Interviewer: The target is a bacterial HicB family protein: MKFTALIRQEGKLFSSLCLELDVASTGATAEEAKSNLIEAIELYLEEATEEEVTTRYQPYSLVAPLEVKVG

The starting nanobody, numbered sequentially along its chain, is: QVQLVESGGGLVQAGGSLRLSCAASGFSIRFYVLYWYRQAPGKEREWVAAINMGGTRTEYADSVKGRFTISRDNAKNTVYLQMNSLKPEDTAVYYCYVLSIDGYWGQGTQVTVSA

Predicted starting complex, target first:
């Protein structure tokens, strides 16, 4: 399955958030935060019931680049 | 309804200790990263500490490292902040925060450290 990660730097820590499942993790680097998020998603899917996943899953999440004019 | 309620704040003398609690309801904290932030009067809210899902990794702002300890108890659906060696500059409202798409803040608990 494919998911979307939003990764942000928060001081010395990187946060990662799965937009489709609202599952999060952290890491000392962006790559670590991504790897830790993969593990968190796998744990969530292993332990969550089908009803919990269906309620929580948002399959139409998108991240897109924008180009705007700035005066 | 997701709710976070902080408690354990109060007035304490410099060098003292306090333990803050943040009880969550309406969801399980098991699959979330938990944060503590604080906001002193006239200042922006600042990050203090973070703890991962498993409780195996914690991070701290430099100003509190070695004095504060974040922990979690998933069975009680609660996150804690143990604050030792308190200083007047630690005076602030302390907030817990859940890292989520919607992002949820508690209402805060006041900590006041007198000289």
């Amino acid at each position: 399955m494919k998911f979307t990660a939003l990764i942000r730097q928060e001081g010395k820590l990187f946060s990662s958030l799965c937009l489709e499942l609202d599952v999060a993790s952290t890491g000392a680097t962006a790559e670590e935060a991504k790897s830790n998020l993969i593990e968190a998603i796998e744990l969530y899917l292993e332990e969550a019931t089908e009803e919990e996943v269906t309620t929580r899953y948002q399959p139409y999440s998108l991240v897109a680049p924008l180009e705007v004019k700035v005066g | 309804q997701v709710q976070l309620v902080e408690s354990g704040g109060g007035l304490v003398q410099a060098g003292g200790s306090l333990r803050l609690s943040c009880a969550a309801s309406g969801f399980s904290i098991r699959f979330y990263v938990l944060y503590w932030y604080r906001q002193a009067p006239g200042k922006e809210r600042e990050w203090v500490a973070a703890i991962n899902m498993g409780g195996t990794r914690t991070e701290y702002a430099d100003s509190v490292k070695g004095r504060f300890t974040i922990s979690r108890d998933n069975a009680k659906n609660t996150v804690y902040l143990q604050m030792n060696s308190l200083k007047p500059e630690d005076t602030a409202v302390y907030y817990c925060y859940v890292l989520s798409i919607d992002g949820y803040w508690g209402q805060g608990t006041q900590v006041t450290v007198s000289a």

Designer: All structures and outcomes here come from computed predictions, not measured binding.

Interviewer: What does F to G at position 31, in the binder's CDR1, do?

Designer: The calculation disfavors it. F31 rests against target Y44 and E47, whereas with glycine the binder cannot be placed reliably. The ring probably helps anchor the loop.

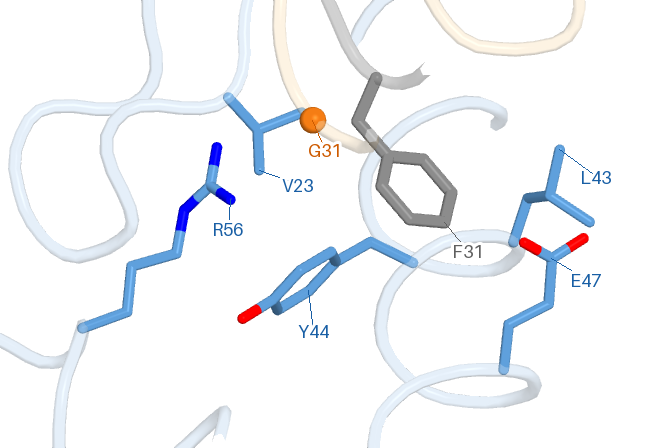
F to G at position 31 near target Y44 and E47, with the old side chain gray, the new orange and target residues blue. These views use one predicted model apiece and draw its polar contacts as dashes; only those that persist from model to model count as bonds in the text.

Interviewer: And V to M at position 33, also in CDR1?

Designer: It scores about level, so the baseline, our best design so far, stays. Valine meets target A24 and S25, and the longer methionine also reaches T26, without evident benefit.

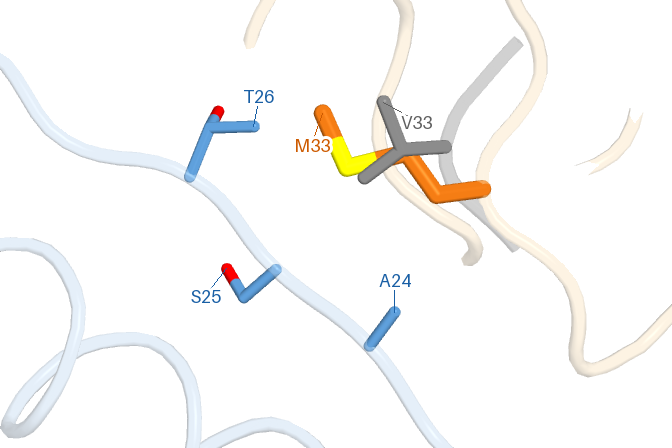
V to M at position 33, beside target A24, S25 and T26.

Interviewer: How about F to I at position 31?

Designer: This candidate is inferior by the score. Its placement is uncertain, suggesting that a branched hydrophobic side chain cannot replace the flat ring against target Y44 and E47.

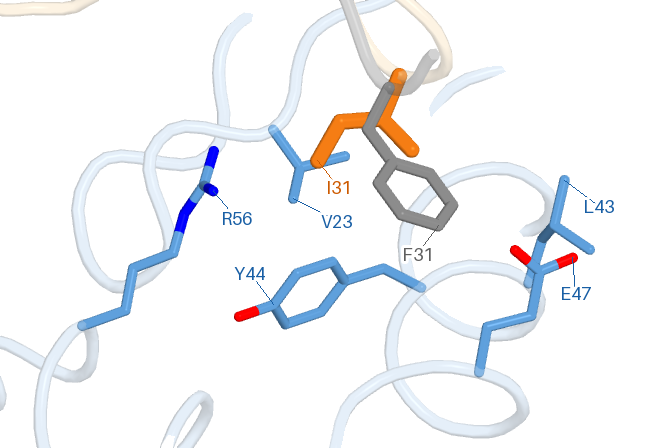
F to I at position 31, near target Y44 and E47.

Interviewer: Take Y to R at position 35 with N to D at position 52.

Designer: The pair is favored and becomes the baseline. In CDR1, Y35 only grazes target E10, L13, S15 and T26, while arginine forms a salt bridge with E10. Position 52, in CDR2, makes no lasting contact either way. The charge pairing is a plausible cause, but the swaps aren't separated.

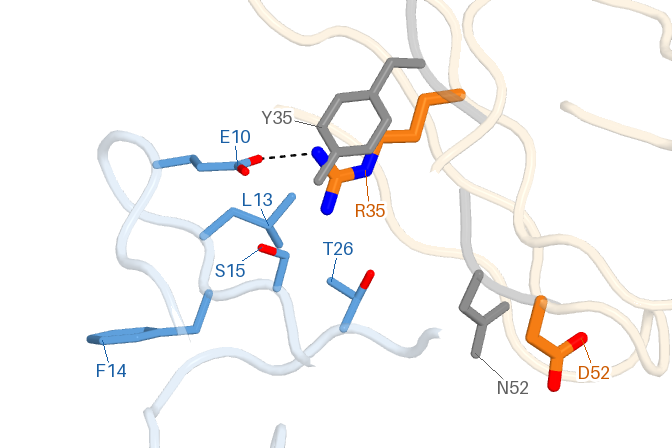
Y to R at position 35 and N to D at position 52, with target E10, L13, S15 and T26.

Interviewer: What about V to M at position 33 on this baseline?

Designer: Now it is superior by the score, and is kept. Here valine touches only target A24, while methionine lies against S25 and T26, and framework Y37 gains a hydrogen bond to target E10. The value of extra reach apparently depends on the surrounding residues.

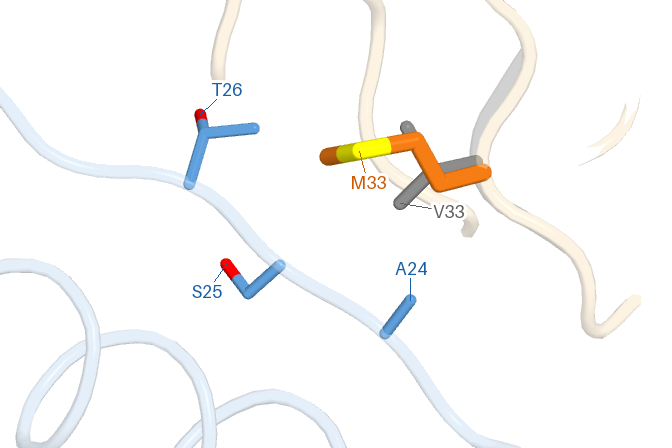
V to M at position 33, with target A24, S25 and T26.

Interviewer: Next, R to H at position 57 and S to I at position 100?

Designer: The calculation strongly disfavors them. In the baseline, CDR2's R57 hydrogen-bonds to target N36 and pairs with E39, while CDR3's S100 hydrogen-bonds to target D22. The candidate has no dependable placement. Isoleucine lacks serine's hydroxyl, but either swap could be responsible.

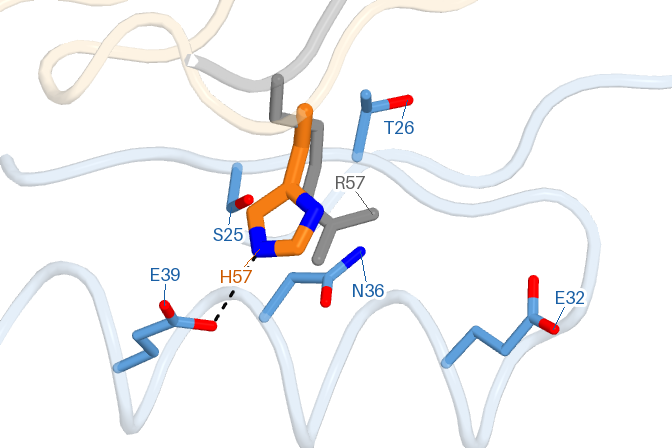
R to H at position 57, near target N36 and E39.

Interviewer: And Y to E at position 32 with I to T at position 101?

Designer: The score hardly moves, and neither is kept. In CDR1, position 32 trades ring contact with target R56 for a salt bridge. In CDR3, threonine gives up isoleucine's contact with target L17 and L19, keeps the backbone hydrogen bond to D22 and also bonds to it through its side chain. Polar gains may offset lost packing.

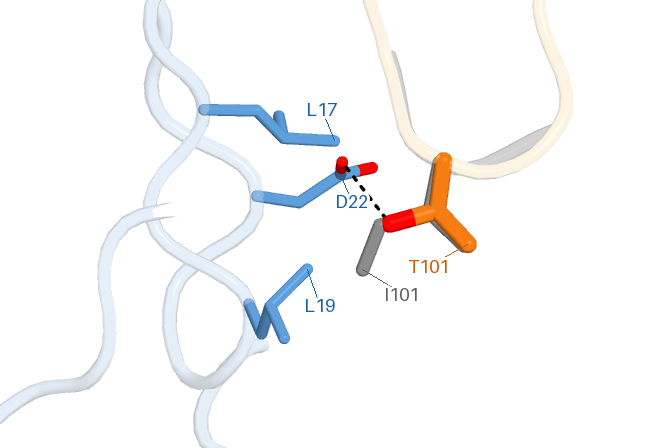
I to T at position 101, beside target L17, L19 and D22.

Interviewer: What about F to M at position 31 with S to R at position 100?

Designer: That candidate is far inferior. Methionine still meets target Y44, E47 and A48, but F31's backbone hydrogen bond to target R56 disappears, as does binder R30's to the E47 backbone. Arginine replaces serine's hydrogen bond to target D22 with a salt bridge. Complementary charge evidently isn't enough, though the blame can't be divided.

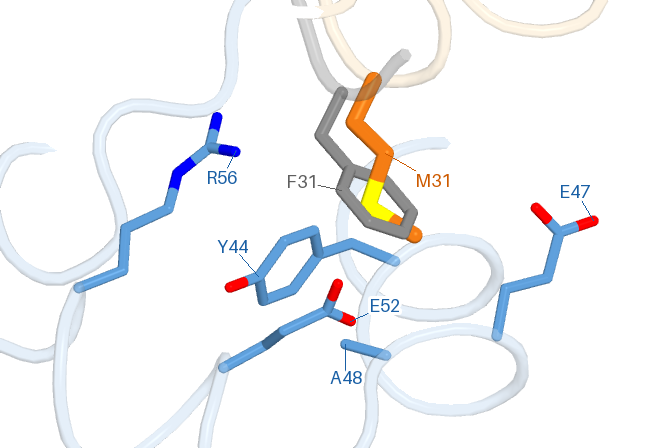
F to M at position 31, with target Y44, E47, A48 and R56.

Interviewer: How does A to P at position 50, in CDR2, fare?

Designer: It is favored by the calculation and carried forward. Alanine just brushes target T26, whereas proline sits against target L13. Framework W47 also gains contact with target E10 and a hydrogen bond to its backbone, although binder R30 loses its bond to the E47 backbone. The compact, nonpolar ring may seat this face more snugly.

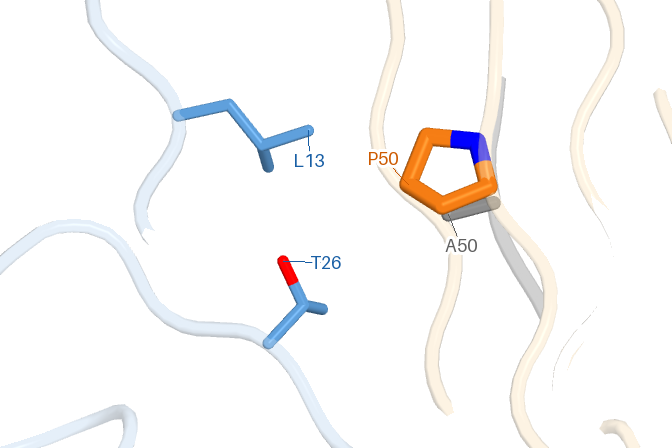
A to P at position 50, near target L13 and T26.

Interviewer: And R to H at position 57 with L to F at position 99?

Designer: Together they are superior, and both join the baseline. Histidine gives up arginine's salt bridge but hydrogen-bonds to target N36 and E39, lying against both. In CDR3, phenylalanine extends leucine's contact with target A24 to S15. Binder D52 now bonds to target S25, and P50 reaches T26. Neither swap earns sole credit, but histidine's acceptability here points suspicion at the earlier isoleucine at 100.

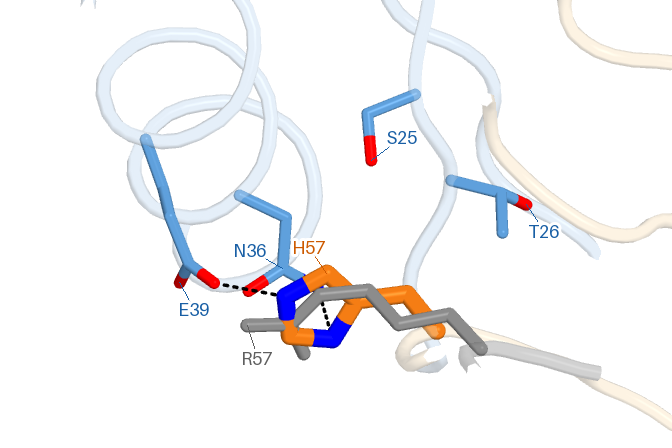
R to H at position 57, beside target N36 and E39.

Interviewer: What follows from R to Y at position 30 and R to K at position 35?

Designer: The calculation is roughly indifferent, so the baseline stands. In CDR1, tyrosine replaces the salt bridge to target E47 with a hydrogen bond and packing. Lysine preserves R35's salt bridge to target E10 and hydrogen bond to S15, suggesting either positive side chain serves.

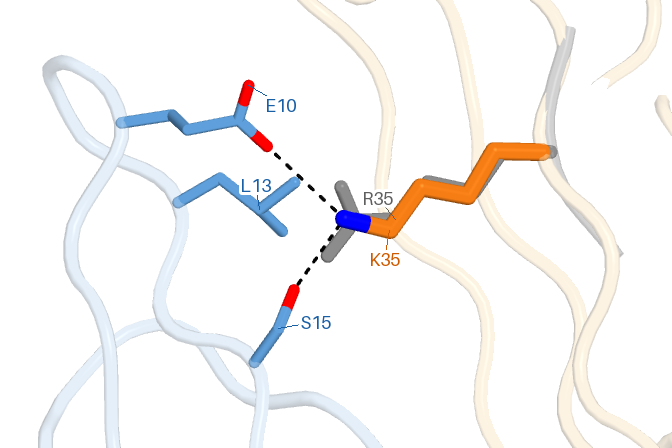
R to K at position 35, with target E10, L13 and S15.

Interviewer: And Y to E at position 32 alone?

Designer: It is about even by the score and isn't adopted. Ring contact with target R56 again becomes a salt bridge. Binder R30 gains bonds to target E52 and the E47 backbone, but S100 loses its bond to target D22, so the changes may cancel.

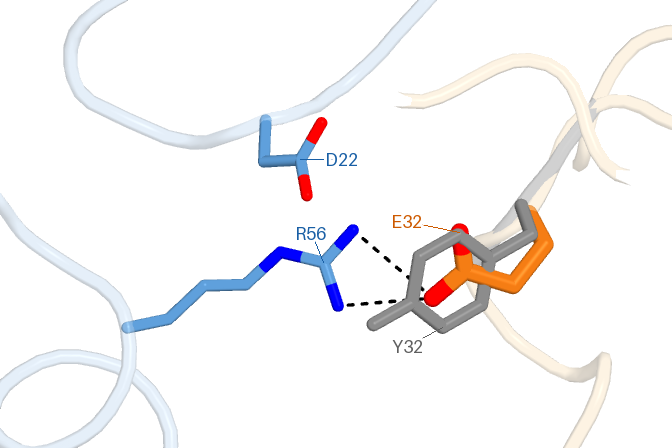
Y to E at position 32, with target R56 and D22.

Interviewer: Consider F to M at position 31 with P to N at position 50.

Designer: This pair is heavily disfavored. Methionine retains phenylalanine's contacts, while asparagine exchanges proline's packing against target L13 and T26 for a hydrogen bond to T26. Binder R35 and Y37 lose their hydrogen bonds to target S15 and E10, and R30 switches from target E47 to E52. Disturbance around position 50 may matter, but methionine appears in both of these sharp declines.

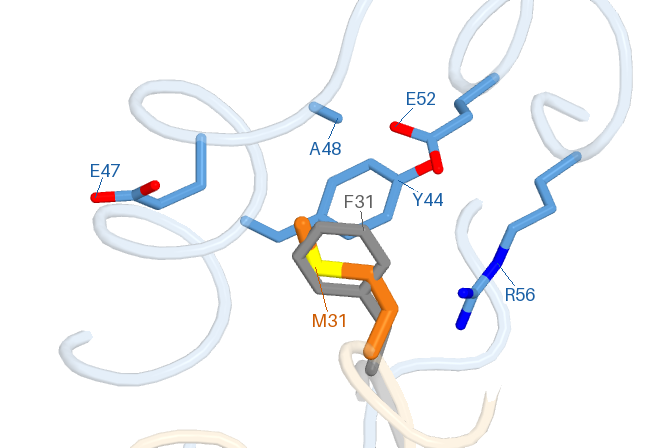
F to M at position 31, near target Y44, E47, A48 and R56.

Interviewer: What about P to A at position 50?

Designer: The reversal is inferior, so proline stays. Alanine loses target L13 and only skims T26. Binder W47 lets go of target E10, and R35 loses its bond to S15, supporting the idea that proline helps its neighbors settle.

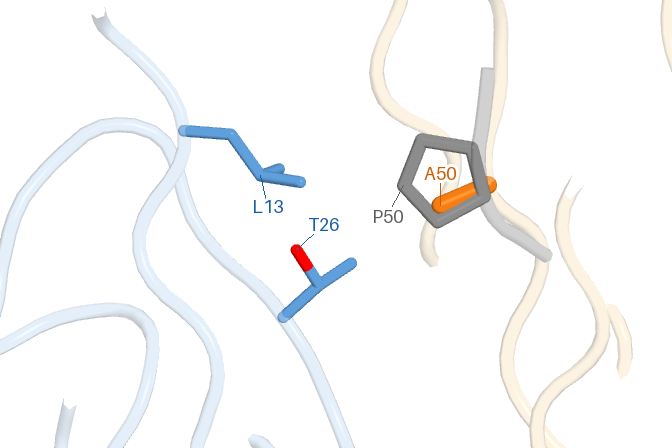
P to A at position 50, with target L13 and T26.

Interviewer: And I to F at position 101?

Designer: It is neither favored nor disfavored, and isoleucine remains. The ring adds target L17 to the contacts with L19 and D22, and the backbone hydrogen bond to D22 persists. That bond, shared with threonine too, may matter more than side-chain size.

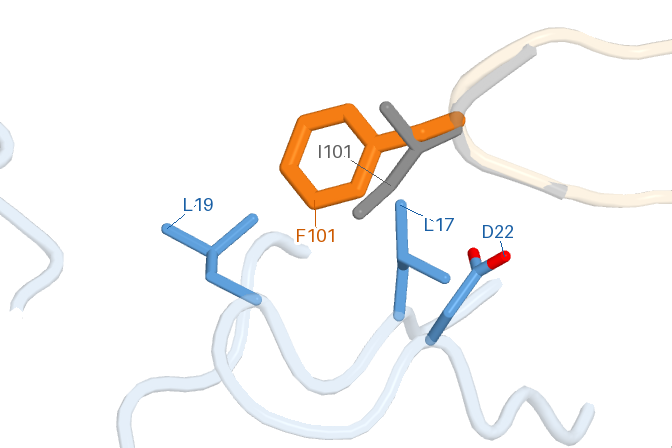
I to F at position 101, beside target L17, L19 and D22.

Interviewer: How about H to Y at position 57 with S to L at position 100?

Designer: The candidate is far inferior by the score. Its placement is too uncertain to show what replaces H57's bonds to target N36 and E39, or S100's to D22. Tyrosine may be too large, but every candidate with a bulkier residue at 100 falls sharply, always alongside another swap.

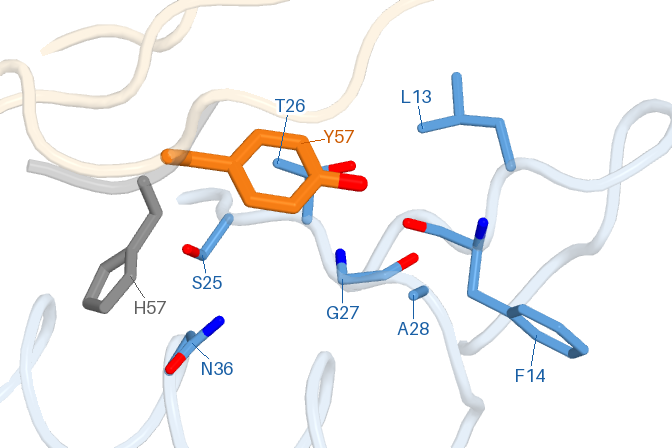
H to Y at position 57, overlaid on the baseline's pose near target T26 and N36.

Interviewer: Which design comes out best overall?

Designer: The one carrying M33, R35, P50, D52, H57 and F99. It is strongly favored over the start, with a confidently predicted interface: QVQLVESGGGLVQAGGSLRLSCAASGFSIRFYMLRWYRQAPGKEREWVAPIDMGGTHTEYADSVKGRFTISRDNAKNTVYLQMNSLKPEDTAVYYCYVFSIDGYWGQGTQVTVSA

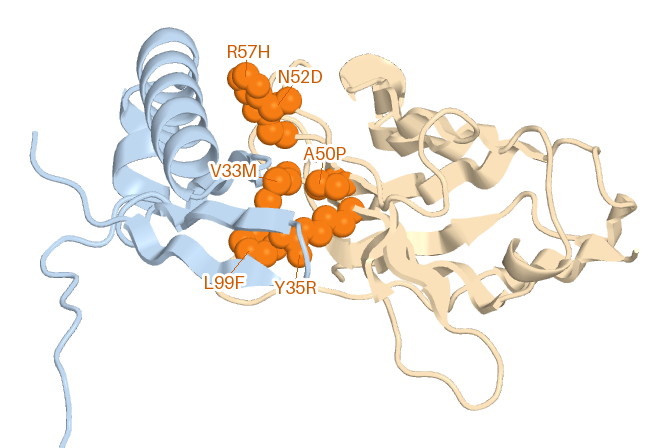
The final complex, with the target pale blue, the binder pale orange and side chains differing from the start as orange spheres.

Interviewer: What does this target want from a binder?

Designer: The predictions favor close packing across its strands: binder M33 over target A24 to T26, P50 against L13 and T26, and F99 against S15 and A24. Target E10 suits a positive residue at 35, supported by Y37 and W47. On the helices, they favor aromatic F31 against target Y44 and E47, with hydrophobic M53 nearby and hydrogen-bonding H57 at N36 and E39. Target D22 pairs with small, polar S100 and the backbone of 101.

Positions 30, 32 and 101 appear to tolerate some variety. The calculations argue against losing the ring at 31 or the proline at 50 and, less directly, against bulk at 100. An extra contact or salt bridge alone doesn't guarantee better predicted binding.